An aspartate on a loop of the target, a GCN5-like N-acetyltransferase from Burkholderiales, offers its negative charge to an approaching nanobody. The site around it takes in the face of a helix, the end of a second helix and the target's C-terminal tail. Nothing here was measured in an experiment: the structures and the effects on binding are all computational predictions.

Target sequence: MATCCDVFCVLGSERERMTVLMLRPPVAADYAAVATWIPDAAACVRWAGPQLAYPFDAGALPQLLAVEHGASYALCGAHGALLGFGQYRLRQPGTAHLCRIIVAPEARGQGMGKALCRLLIDEASRATAADAVTLRVYRDNLAAYALYLELGFVPTDEEADAEALMMKLTLKA

Starting nanobody: DVQLQESGGGLVQAGGSLRLSCAASGSIFDFSWLGWWRQAPGKEREFVARILLTGYTKLADSVKGRFTISIDSAENTLALQMNRLKPEDTAVYYCFAKSGNEYWGQGTQVTVSS

Structure prediction before any mutation:
Amino acid sequence: MATCCDVFCVLGSERERMTVLMLRPPVAADYAAVATWIPDAAACVRWAGPQLAYPFDAGALPQLLAVEHGASYALCGAHGALLGFGQYRLRQPGTAHLCRIIVAPEARGQGMGKALCRLLIDEASRATAADAVTLRVYRDNLAAYALYLELGFVPTDEEADAEALMMKLTLKA
Amino acid sequence: DVQLQESGGGLVQAGGSLRLSCAASGSIFDFSWLGWWRQAPGKEREFVARILLTGYTKLADSVKGRFTISIDSAENTLALQMNRLKPEDTAVYYCFAKSGNEYWGQGTQVTVSS
């Protein structure tokens, strides 16, 4: 099995040790772990949208989270530790959409969200030939918004509402 | 404070090759993607090639099969190998990097004589 990314620096300095992070298809144990990361109905709506009922059966998550014209991924470290989860789906020809992005609670604040998004952007572009990537972010999630700005996403007027923004990264100017 | 500097441009006969390099003052792995653009006299700047950090590339149709974009992580450089050059490839070539900001090099002239 070929790895998606054999070497990927999640730290910004050549002097720091590189942590090899990769995406792989999720297995049942990954979904079970992800289910434990969702503590209540409000968190579930923010992560997966209002169409995913809470409480949910962790064994049903693969079906409940199924995306048409897309894929689900587990973010794993060099030793196989599950660090996060996310999806892409084709939004329209040339544009992929990232969704249901979440980092394991114990891995938060360590750059895993940025690494997960960068890997999802690359994989979505590879799989769909997209030249643009979109995502939604809650307006009050200032940390995620700043992270997406650092990656080059900019807010758009598309599908914005009182609680959330659509943001877009172009991969071809 | 990120600086991009191109090198490797020059005059070459049609059918020849050139290799452009772009050095970055910070780690090239801090960007979301990197690429090359070019601008011929009197024309708009046009896309040539891009590379994502995992090594996945895209090239403009006009250069597919002739140009190759790559990253040299040891040298912290972005490269463009240009083979089977044509007079219509004559342009100033710009290194580009995308993150929260857009960074452009100053450009390097490539001139392909017939």

Residues are numbered sequentially along each chain, not by an antibody scheme. In the starting model, the binder's CDR2 lies along the target helix that carries R118, D122, S125 and R126, and reaches the loop aspartate, D131. CDR1 spans from target R118 to the tail at L171 and K172, while CDR3 meets the target backbone at E150 and G152.

## Variant 1: W33V

The CDR1 mutation W33V ranks far worse than the starting design. The binder's tryptophan rests against L171 and K172 in the target's tail, and with valine the nanobody can no longer be placed reliably. A broad indole ring can cover a leucine and the nonpolar stem of a lysine at once, whereas valine is probably too short to do so.

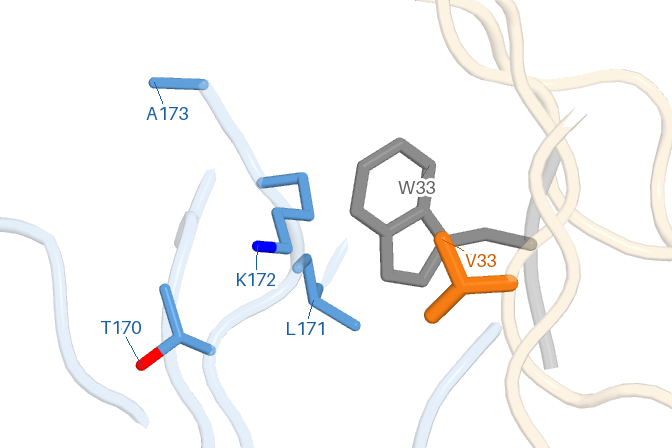
W33V is shown beside target T170, L171, K172 and A173, with the old side chain in gray, the new one in orange and the target residues in blue. In every panel, a dashed line is a polar contact in that particular model; the discussion ignores those that don't recur across predictions.

## Variant 2: R50Y

R50Y, in CDR2, is predicted to be highly damaging. The binder's arginine forms a salt bridge with target D131, lies against L171 and hydrogen-bonds to that leucine's backbone, tying the loop to the tail. The tyrosine variant yields no dependable complex. Tyrosine is also large and can donate a hydrogen bond, so what is missing is likely the positive charge and flexible reach of arginine.

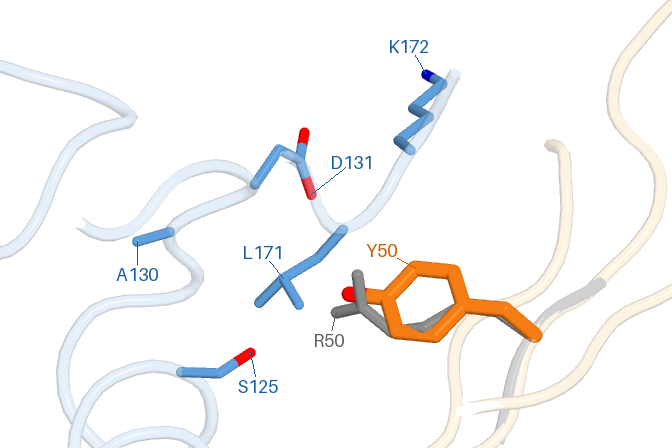
R50Y is overlaid on the earlier design's pose, near target S125, D131 and L171.

## Variant 3: K58A

Trimming a CDR2 lysine with K58A is expected to hurt. Binder K58 has mixed surroundings, pairing with target D131 while sitting close to the like charge of target K172. Alanine makes no lasting contact, and the salt bridge from binder R50 to D131 disappears as well. Any relief from repulsion seems to be outweighed by the lost charge pairing, so the starting design remains the best so far.

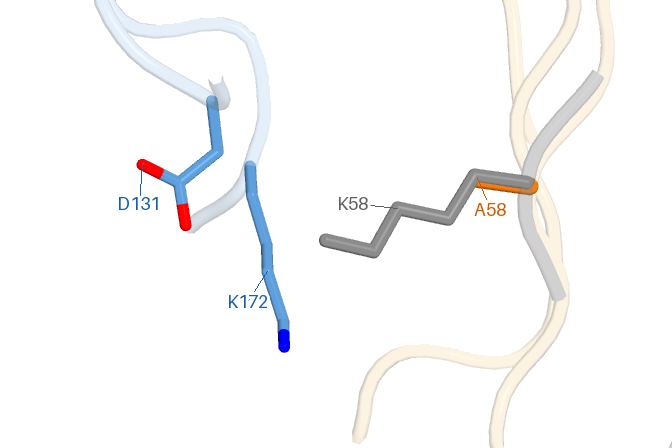
K58A appears with target D131 and K172.

## Variant 4: L53R

The predicted effect of L53R, also in CDR2, is strongly negative. The binder's leucine leans on target R118, and its replacement leaves the binding mode unresolved. An arginine has a hydrocarbon stretch that makes a reasonable partner for leucine. Facing it with another arginine brings positive charges together, a plausible cause of the drop.

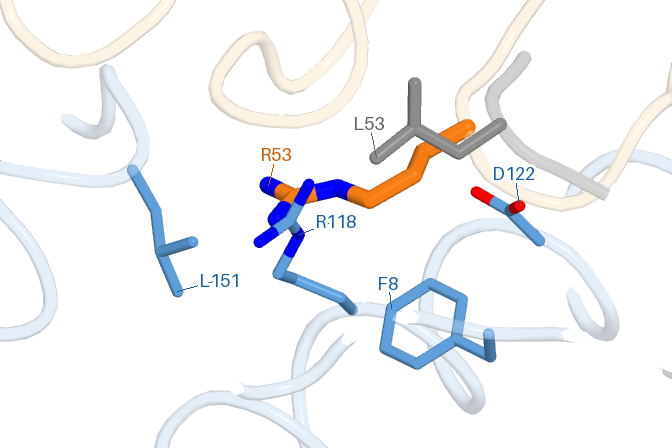
L53R is superimposed on the earlier design's pose, with target F8, R118, D122 and L151.

## Variant 5: Y56H

With Y56H in CDR2, the design ranks better. Tyrosine lies across S125 and R126 of the target helix, while the smaller histidine ring keeps only the contact with R126. No new interaction appears, so the contacts do not explain the gain. Y56H is carried forward in the best design so far.

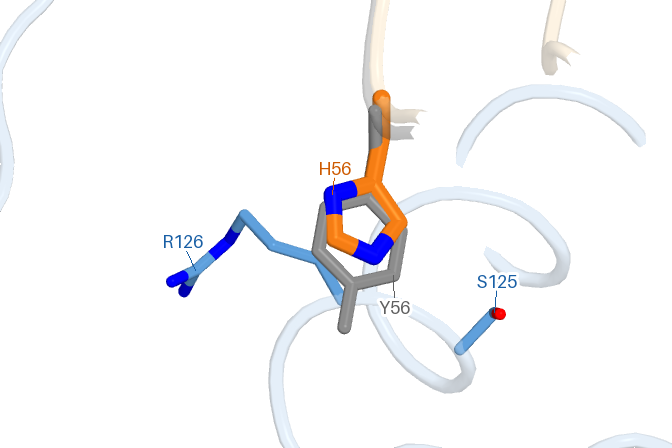
Y56H is drawn next to target S125 and R126.

## Variant 6: L52I

L52I, in CDR2, ranks far below the Y56H design. In that design, binder L52 sits against target D122, but with isoleucine no convincing arrangement of the complex emerges. The two side chains have the same size and similar hydrophobicity, which points to shape. Isoleucine branches next to the backbone and may crowd a spot where leucine fits.

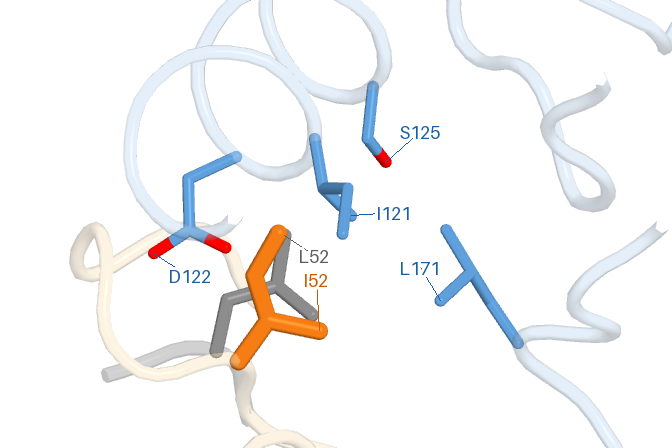
L52I is placed on the earlier design's pose, among target I121, D122, S125 and L171.

## Variant 7: F29W+F31L+K98G

Together, F29W+F31L+K98G are expected to hurt badly. In CDR1, binder F29 touches target F8 and hydrogen-bonds through its backbone to R118, which binder F31 only grazes. In CDR3, K98 rests on target G152 and L169. The variant has no trustworthy placement on the target. A bulkier ring at 29, a lost ring at 31 or a more flexible loop at 98 could each contribute, and their effects cannot be separated here.

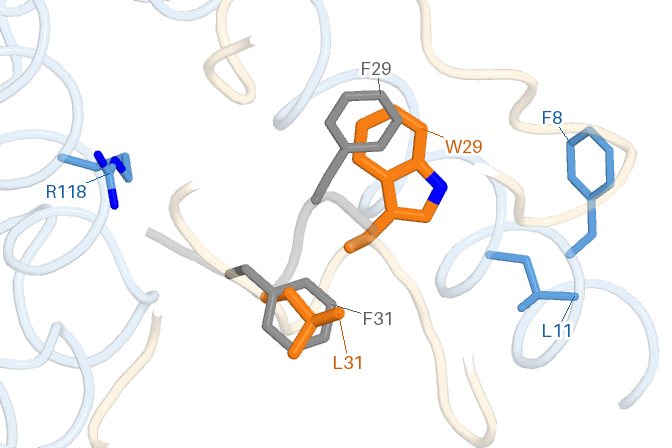
F29W and F31L are shown with target F8, L11 and R118.

## Variant 8: L52Q

Back in CDR2, L52Q is predicted to be severely damaging. The binder's leucine lies against target D122, and with glutamine the complex is no longer well defined. Glutamine avoids the early branch of isoleucine, but brings a polar amide close to the nonpolar I121 and L171 of the target. Taken together, the two replacements suggest that this spot needs both the shape and the hydrophobic character of leucine.

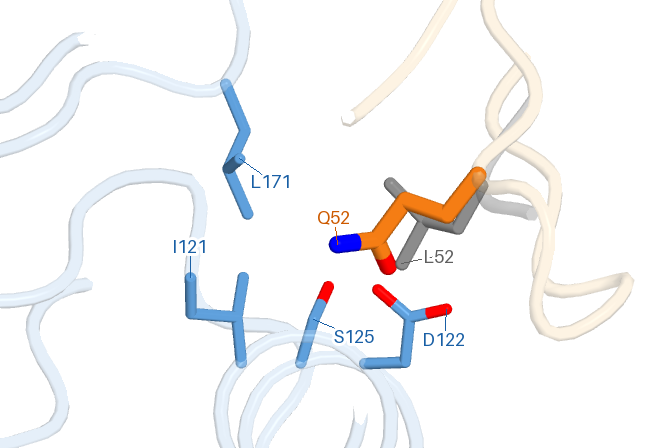
L52Q is laid over the earlier design's pose, with target I121, D122, S125 and L171.

## Variant 9: F31D

On its own, the CDR1 mutation F31D has a strongly negative predicted effect. The binder's phenylalanine makes only glancing contact with target R118. Aspartate could in principle pair with that arginine, yet the model finds no settled complex. The direct contact does little to explain so large a loss, though the ring may help hold CDR1 in shape.

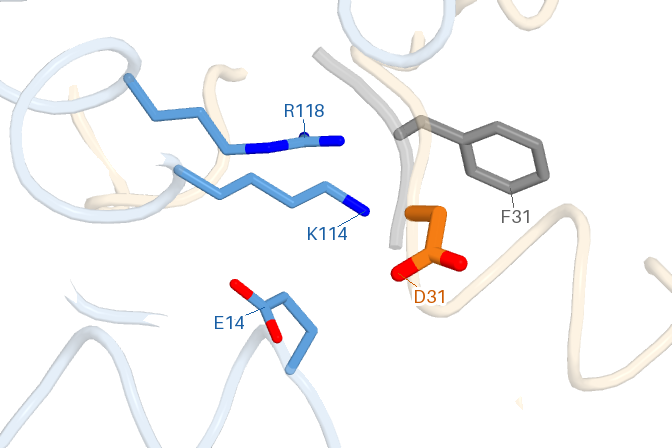
F31D appears alongside target E14, K114 and R118.

## Variant 10: S32R

S32R, at the next CDR1 position, ranks far worse than the best design so far. The binder's serine hydrogen-bonds to the backbone of target L151, at the end of the second helix. With arginine, the nanobody's position becomes uncertain. A side chain as short as serine must sit close to the target to make that bond, probably leaving too little room for a long one.

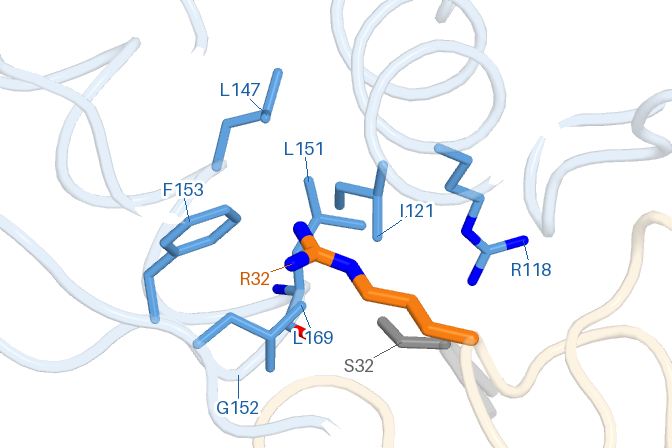
S32R is overlaid on the earlier design's pose, near target R118, L151, G152 and L169.

## Variant 11: S32T

At the same position, S32T is predicted to be advantageous. Threonine preserves the hydrogen bond to the backbone of target L151, and elsewhere binder H56 gains contact with target S125. The side chain keeps its hydroxyl and adds just a methyl group, which may fill a little space or steady the bonding geometry. The best design so far now carries S32T+Y56H.

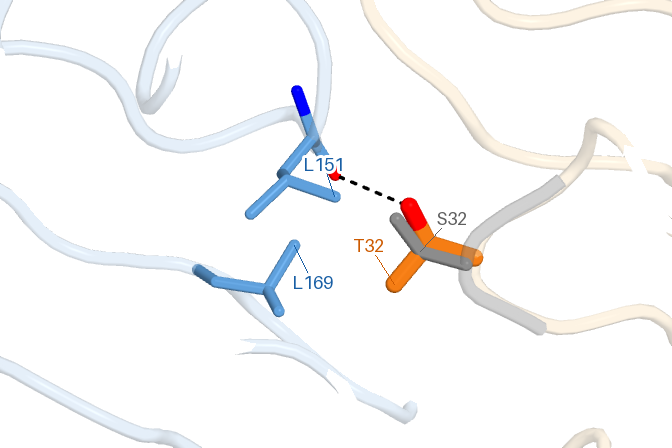
S32T is drawn with target L151 and L169.

## Variant 12: D30E

D30E, in CDR1, is predicted to be tolerated, ranking about level with the best design so far. The binder's aspartate only brushes target R118. Glutamate hydrogen-bonds to that arginine through its backbone, and binder F29 picks up a contact with target R15. The longer acidic side chain forms no salt bridge, which may be why little changes. The mutation is not carried forward.

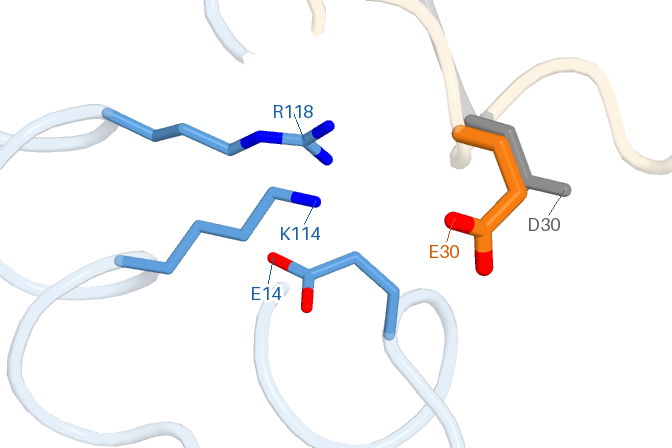
D30E is shown near target E14, K114 and R118.

## Variant 13: R50H+F96L+G100A

The combination R50H+F96L+G100A ranks far worse. In the best design so far, binder R50 pairs with target D131 and hydrogen-bonds to S125 and the L171 backbone. In CDR3, F96 rests on target A173, and G100 makes a backbone-to-backbone hydrogen bond with target E150. The variant gives no reliable complex. Histidine is shorter than arginine and mostly neutral, so a lost salt bridge would echo R50Y, but either CDR3 mutation could also be responsible.

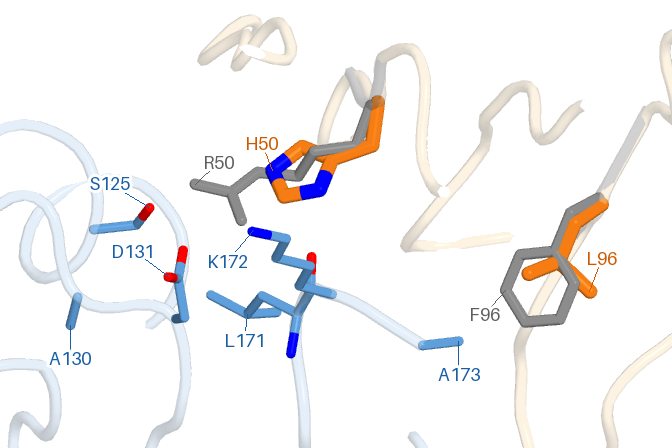
R50H and F96L are superimposed on the earlier design's pose, with target S125, D131, L171 and A173.

## Variant 14: L53I+H56Y+G100R

The predicted effect of L53I+H56Y+G100R is positive. In CDR2, isoleucine settles against target R118, where leucine by now only skims R118 and D122. The restored tyrosine at 56 keeps the contacts with target S125 and R126 and hydrogen-bonds through its backbone to D122. In CDR3, arginine retains the backbone bond to target E150 and adds contact with L149, plausibly through its long hydrocarbon stem.

Elsewhere, binder L52 gains contact with target L171. Binder F47 loses touch with target K172, R50 gives up its hydrogen bond to S125, and K58 no longer presses against D131. No single mutation can be credited, especially as histidine ranks above tyrosine at 56 in the starting background. All three are carried forward, together with S32T.

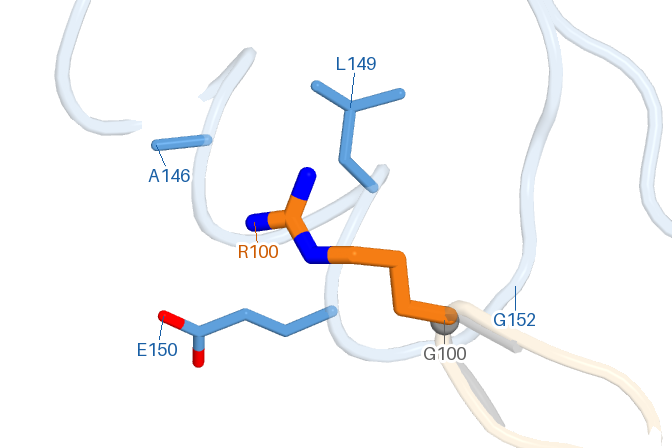
G100R appears with target A146, L149, E150 and G152.

## Variant 15: K98R

With K98R in CDR3, the ranking is essentially unchanged. The binder's lysine rests on target G152, and arginine keeps that contact while adding a hydrogen bond to the glycine's backbone. A new hydrogen bond often just replaces one to water, which may explain the lack of benefit. Either long, positive side chain seems acceptable, and the best design so far keeps lysine.

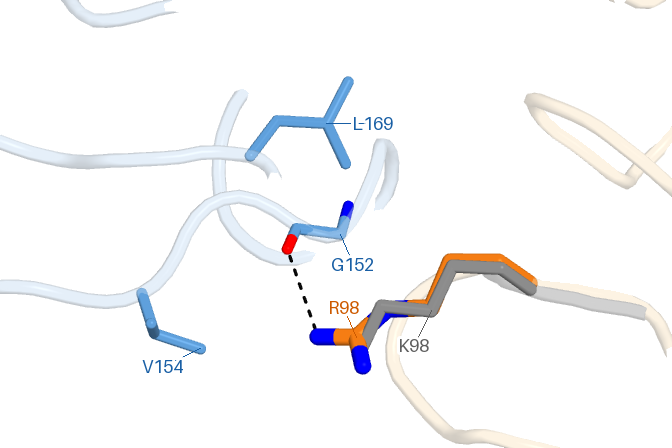
K98R is drawn beside target G152, V154 and L169.

## Variant 16: T32Y

T32Y, in CDR1, is expected to hurt greatly. The binder's threonine hydrogen-bonds to the backbone of target L151, whereas with tyrosine the nanobody finds no clear seat on the target. Tyrosine also has a hydroxyl, but carries it at the far end of a bulky ring. As with arginine at this position, the likely problem is lack of room.

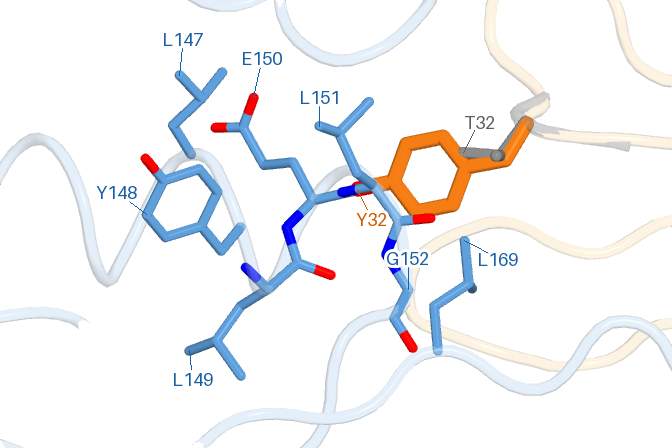
T32Y is placed on the earlier design's pose, among target E150, L151, G152 and L169.

## The final design

The best design overall is variant 14, which ranks far better than the start and has a confidently predicted interface. Because position 56 returns to tyrosine, it differs from the starting nanobody only by S32T+L53I+G100R.

Final nanobody: DVQLQESGGGLVQAGGSLRLSCAASGSIFDFTWLGWWRQAPGKEREFVARILITGYTKLADSVKGRFTISIDSAENTLALQMNRLKPEDTAVYYCFAKSRNEYWGQGTQVTVSS

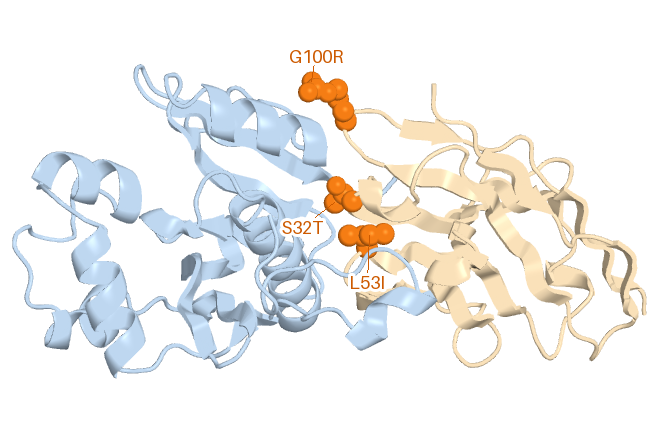
The whole final complex is shown with the target in pale blue, the binder in pale orange and the side chains of T32, I53 and R100 as orange spheres.

## What this target wants from a binder

The predictions favor long, positive side chains facing target D131, supplied by binder R50 and K58. Over the target's tail they favor a large aromatic ring at binder position 33, with W37, F96 and W104 gathered around target A173.

Along the first helix, the preferred binder has leucine at 52 against target I121 and D122, a nonpolar side chain at 53 against R118, and T54 hydrogen-bonded to D122. A ring at binder position 56 covers target R126, and both histidine and tyrosine appear there in improved designs. At the end of the second helix, the predictions favor a small hydroxyl side chain at binder position 32, threonine above serine, bonded to the backbone of target L151. Binder position 100 bonds to target E150 through its backbone and has room for arginine, at least alongside the mutations it comes with.

The predictions argue against removing the positive charge at binder position 50 or 58, shrinking W33, or putting a bulky residue at 32. They also disfavor arginine at 53, aspartate at 31, and even similarly sized substitutes for L52. Conservative changes at 30 and 98 are predicted to be tolerated, with no gain.